Designing a minibinder against a Comamonas DUF4279 protein

The target was a DUF4279 domain-containing protein from Comamonas, and the sequence used may represent a single domain of it.

Target sequence: MLISVQIFMQGDSLHPQEITEQIGISPTYAYAMGEKWMTGQGAIRSRPTGLWRWGISDEYDDAALISIVKRFCQPLSLCACSISEISGVERTWIDIFICKEMAEGDSSEVAFNLDSVSLKALCALNLPLEFTTSVIRAKS

The site lay mostly on the target's strands, where hydrophobic residues such as L2, F97 and I136 sat among polar and charged ones such as R53, D95 and E101. The binder was a 75-residue miniprotein.

Starting design: GSVEEMSLPELFRQIVYAARELGMYEELDKLLNSPNPIKIVVEGNRAYVYLVNENGEEELVLDIDVDDIPEEAEQ

All complexes described here were modeled, and the binding outcomes were predicted from them, not measured. Each step made one or more swaps in the current lead, meaning the best design up to that point.

Step 1. The first variant carried E10->Q + E21->R and was predicted to bind more weakly than the starting design, which remained the current lead. In the binder's first helix, E10 had only grazed target L2, while E21 had rested against target Y29 and Y31. The variant could not be placed reliably. Reversing the charge beside the tyrosines may have hurt, but the swaps were not tested separately.

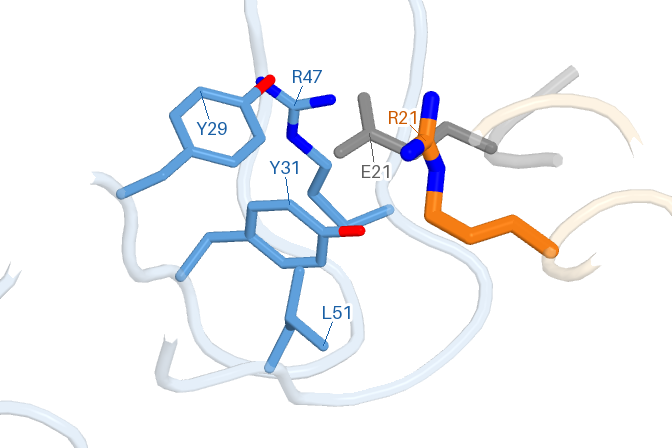
E21->R near target Y29, Y31, R47 and L51, with the old side chain gray, the new one orange and target residues blue. Here and below, any dashes link polar atoms that lie close in one sampled model; the text counts only contacts that most of the models share.

Step 2. With L62->I + D63->S, predicted affinity stayed about where it was, and the swaps were not kept. Both positions, in the binder's third strand, lacked steady target contact before and after. Elsewhere, binder R20 gained a salt bridge to target D95 while binder A73 let go of target T28, with no clear net effect.

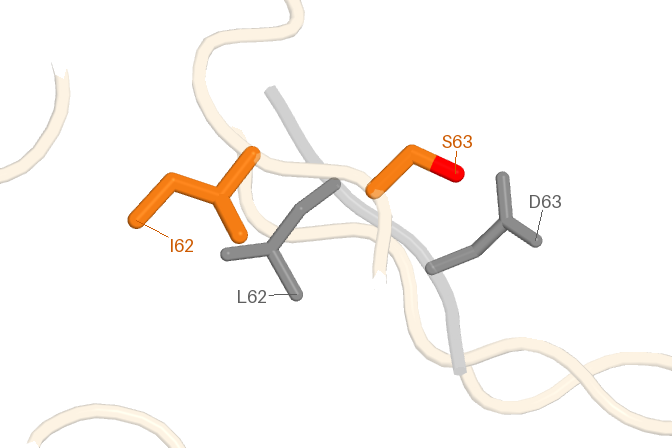
L62->I + D63->S, with no target residue near enough to be drawn.

Step 3. The binder with P9->Y + R13->I fell far short of the current lead in predicted binding. In the first helix, P9 had nestled against target L2, C99 and E101, and R13 had lain along target L2 and F97. No dependable complex emerged, so either the bulky ring or the loss of the long arginine could have been responsible.

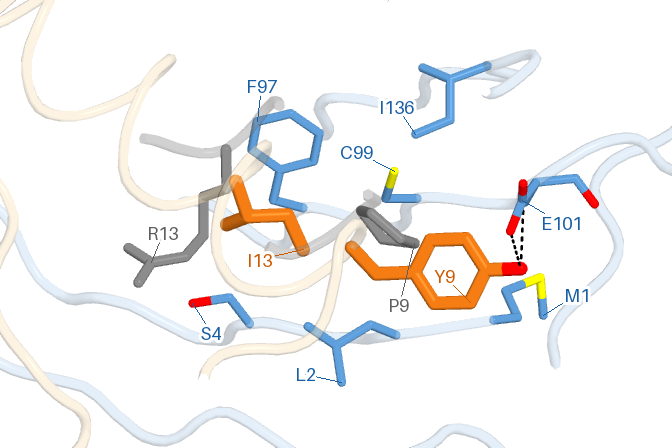
P9->Y + R13->I near target L2, S4, F97, C99, E101 and I136.

Step 4. E10->N was a neutral change in the predictions and was not carried forward. Binder E10 had skimmed target L2, and the asparagine only brushed target L2 and E59. This peripheral helix position apparently did not need its negative charge.

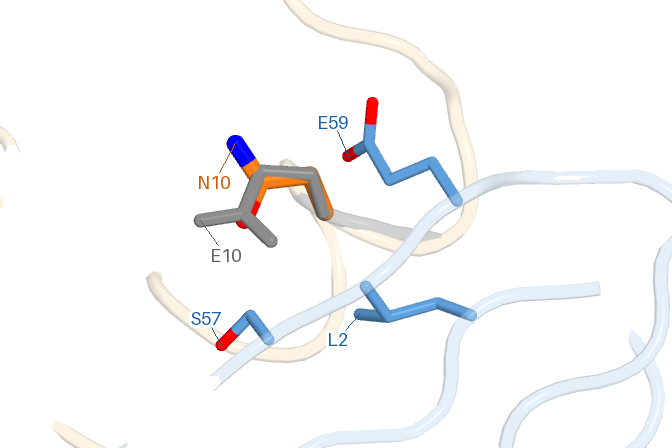
E10->N near target L2, S57 and E59.

Step 5. The Y17->Q variant was assessed next, and its predicted binding was far weaker than the current lead's. Binder Y17 had reached from the first helix to target F8 and R53, and with glutamine the binding mode became uncertain. A tyrosine ring offers a broad face to both aromatic and arginine neighbors, which a flexible amide probably could not replace.

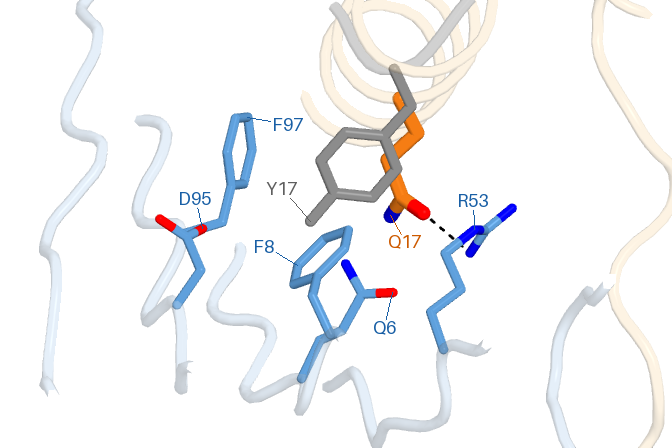
Y17->Q near target Q6, F8, R53, D95 and F97.

Step 6. Combining P9->K + R13->F + L22->F gave a binder predicted to bind much more weakly than the current lead. The swaps replaced the first-helix residues that had covered target L2, C99 and F97, along with L22, which had touched target W37. Lacking a trustworthy model of the complex, the loss could not be assigned to any one swap.

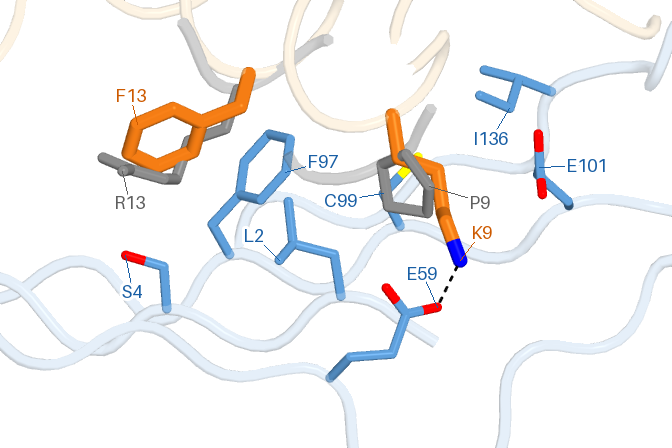
P9->K + R13->F near target L2, E59, F97, C99 and E101.

Step 7. With V16->A + Y17->G + A73->L, predicted affinity fell sharply. Binder V16 had pressed on target F97, Y17 on target F8 and R53, and the tail residue A73 had made a backbone hydrogen bond to target T28. The variant found no convincing placement. Removing the ring fitted the loss in step 5, although trimming V16 or putting a flexible glycine in the helix may also have mattered.

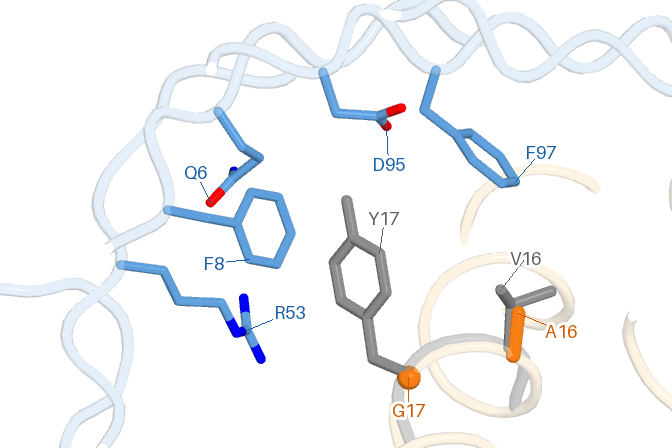
V16->A + Y17->G, laid onto the earlier design's pose, near target Q6, F8, R53 and F97.

Step 8. The binder with L8->P + P9->L was predicted to outbind the starting design and became the current lead. At the start of the first helix, L8 had leaned on target E101 and A138, whereas P8 only lightly touched target E101 and I136. Binder L9 kept the proline's partners and added target M1, E59, K100 and I136. Elsewhere, binder R20 engaged target D95 and T132, and binder V52 met target R137. This step alone could not show which swap helped.

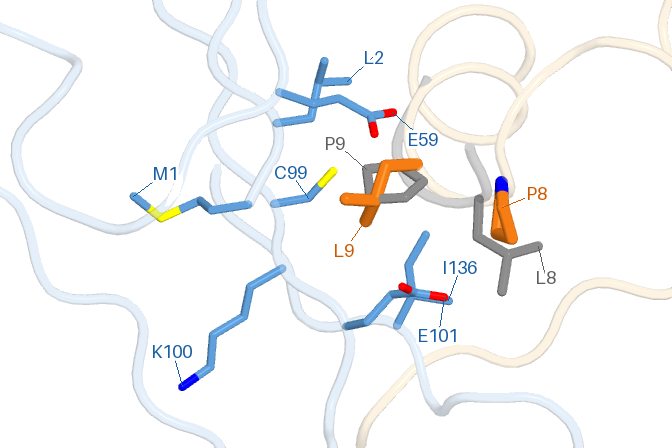
L8->P + P9->L near target M1, L2, E59, C99, K100, E101 and I136.

Step 9. R13->I was a large predicted setback. Binder R13 had stretched across target L2 and F97, close to the like-charged target R53. Isoleucine removed that possible repulsion, yet the complex could no longer be modeled with confidence. The arginine's reach and polar tip probably mattered more than the charge penalty.

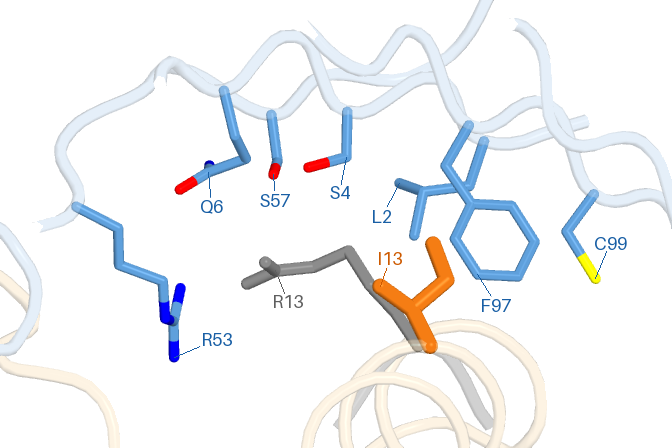
R13->I near target L2, S4, Q6, R53 and F97.

Step 10. For the F12->L variant, predicted binding was on par with the current lead's, so F12 stayed. In the binder's first helix, the ring had covered target F97, C99, S134 and I136, and leucine kept all of these except S134. The patch seemed to accept an aliphatic side chain as readily as an aromatic one.

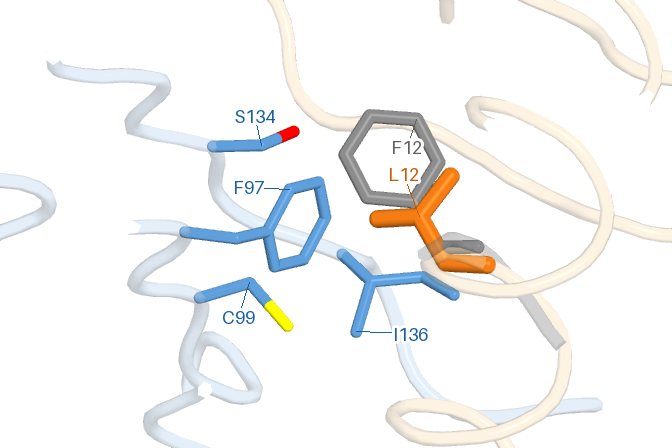
F12->L near target F97, C99, S134 and I136.

Step 11. The next binder carried R13->V + D67->Y + D68->M and was predicted to bind far more weakly than the current lead. Binder V13 still touched target L2 and F97. In the loop after the third strand, D67 had hydrogen-bonded to the backbone of target G40, and D68 had formed a salt bridge with target R45. Their replacements lost these bonds, with Y67 lying on target Y29 and M68 scarcely reaching target T28. The binder shifted and its F12 left target F97. Losing the arginine, the aspartates or both could have caused the decline.

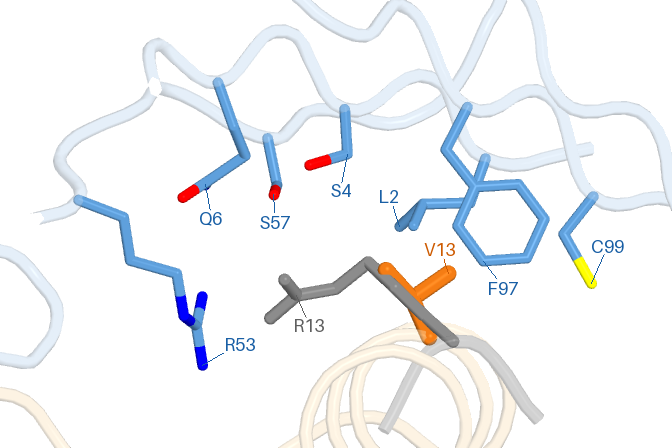
R13->V near target L2, S4, Q6, R53 and F97.

Step 12. With L9->P, predicted affinity rose, and this variant became the current lead. The restored proline gave up target M1, E59 and K100 but held target L2, C99, E101 and I136, while binder P8 and I40 settled onto target I136. A compact, rigid residue in the helix's first turn apparently served better than a wider-reaching one. The net change from the start was now just L8->P, which pointed to position 8 as the source of the gain in step 8.

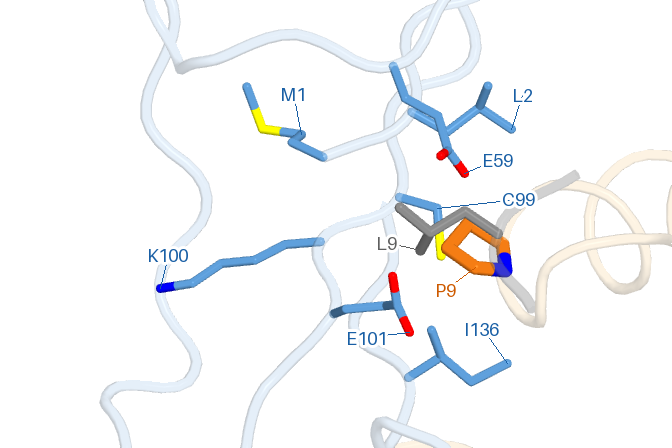
L9->P near target M1, L2, E59, C99, K100, E101 and I136.

Step 13. The binder with E21->R + D68->E + E72->S was predicted to underperform the current lead by a wide margin. Binder E21 had hydrogen-bonded to target Y31, and the loop residues D68 and E72 had formed salt bridges with target R45 and R53. No reliable arrangement was found. Making the binder more positive opposite these arginines plausibly hurt, though no single swap could be blamed.

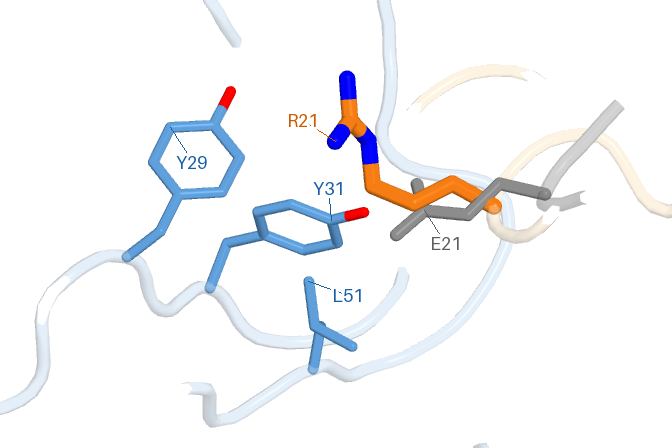
E21->R near target Y29, Y31 and L51.

Step 14. E10->N + Y17->A + V52->K amounted to a severe predicted setback. Binder E10 had been marginal, Y17 had contacted target Q6, F8 and R53, and V52, in the second strand, had sat against target R137. The variant's position on the target was unresolved. Given steps 4 and 5, the missing ring was a likelier cause than the asparagine, and a lysine near target R137 may have added repulsion.

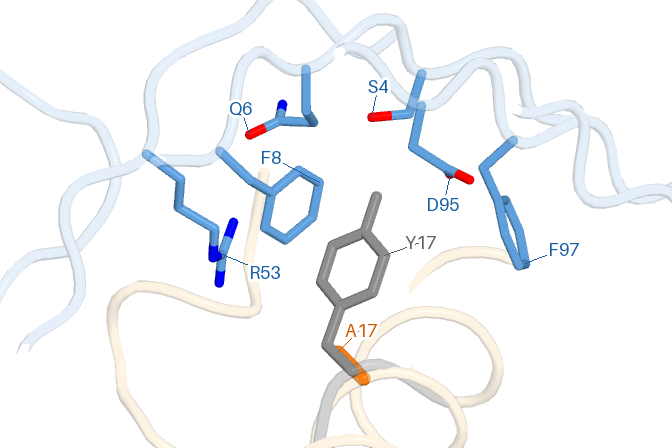
Y17->A, laid onto the earlier design's pose, near target Q6, F8, R53 and F97.

Step 15. In the E4->I + I38->T + I40->F variant, predicted binding was much weaker than in the current lead. Binder position 4 stayed clear of the target. In the first strand, T38 kept the backbone hydrogen bonds to target V135 and R137, and both T38 and F40 still touched target I136. Binder S7 lost its hydrogen bond to target E59, but the contacts did not explain so large a drop. A polar threonine or an oversized ring may have packed less well.

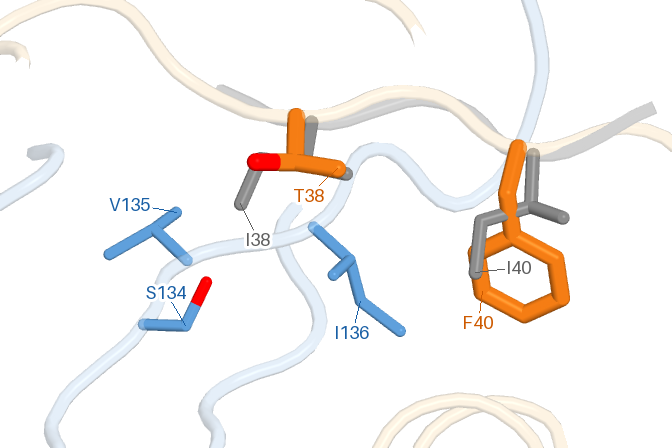
I38->T + I40->F near target S134, V135 and I136.

Step 16. Combining P8->Q + E71->V + E74->D gave a binder predicted to bind more strongly, and it became the current lead. Binder Q8 lay against target I136 and K139, as the proline had. In the tail, E71 had grazed target Y29, while V71 and both residues at position 74 made no lasting contact. Binder R13 gained a hydrogen bond to target S4, and binder A73 lost one to target T28. These small changes did not clearly account for the gain or single out a swap.

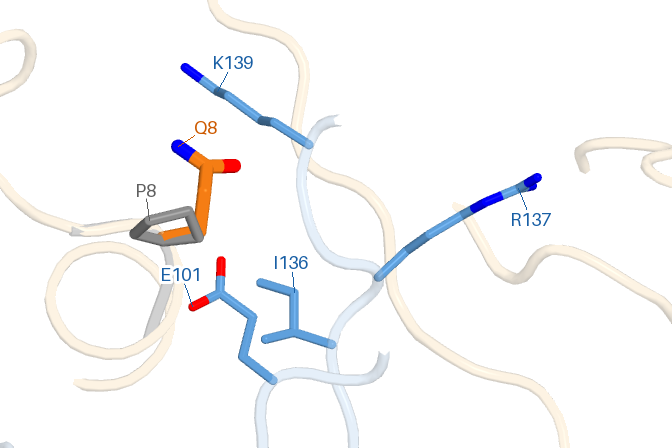
P8->Q near target E101, I136, R137 and K139.

Step 17. With L32->V + E72->D, predicted affinity fell, and the swaps were dropped. Binder V32, in the second helix, still touched target T132, and D72 in the tail kept both the contact with target T28 and the salt bridge to target R53. Binder R13 lost its hydrogen bond to target S4. Both replacements were shorter and may have fitted less snugly, but neither was tried alone.

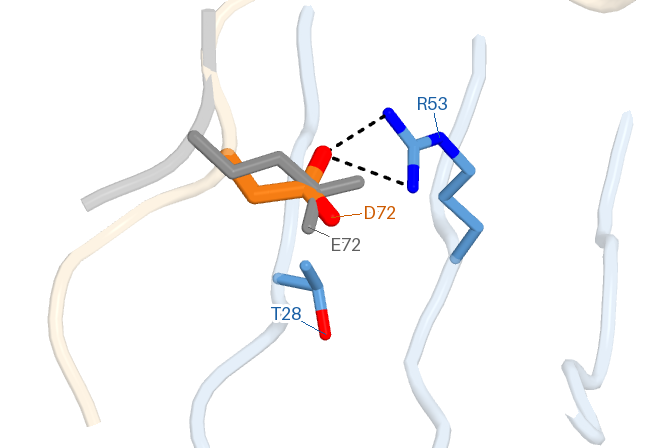
E72->D near target T28 and R53.

The best design overall came from step 16. It differed from the start by L8->Q + E71->V + E74->D and was predicted to bind far more strongly, with a confidently modeled interface.

Final design: GSVEEMSQPELFRQIVYAARELGMYEELDKLLNSPNPIKIVVEGNRAYVYLVNENGEEELVLDIDVDDIPVEADQ

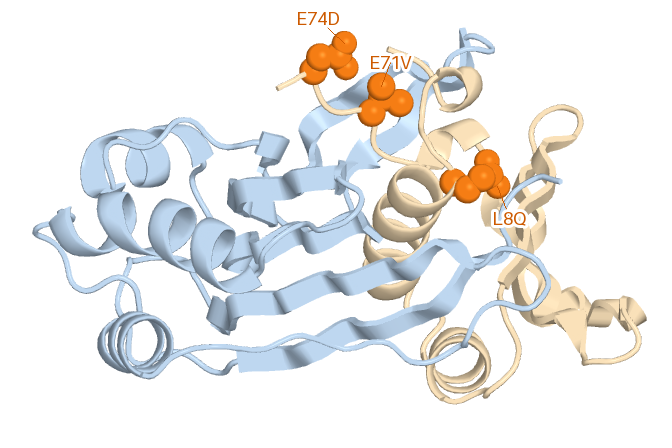
The final complex, with the target pale blue, the binder pale orange and side chains that differ from the start as orange spheres.

For this target, the predictions favored a binder helix laid across the strands, with a long arginine at position 13 over target L2, S4 and F97 and a tyrosine at 17 against target F8 and R53. Single swaps at these positions, to isoleucine and glutamine respectively, were very costly. Binder position 9 did better with proline than leucine, and position 12 accepted phenylalanine or leucine beside target F97. At position 8, proline was preferred to leucine, and glutamine appeared in the best combination. Binder positions 10, 62 and 63 tolerated modest changes.

Around the helix, the favored models paired binder I38 with the backbone of target V135 and R137 and set binder I38 and I40 against target I136. They also placed binder R20 opposite target D95, binder E21 at target Y31, and binder D65, D68 and E72 opposite target R45 and R53. Support for these features came only from modeled contacts and combined swaps. With that caution, the predictions argued against removing those acidic partners, altering the strand isoleucines together, or assuming that a side chain with more contacts would bind better.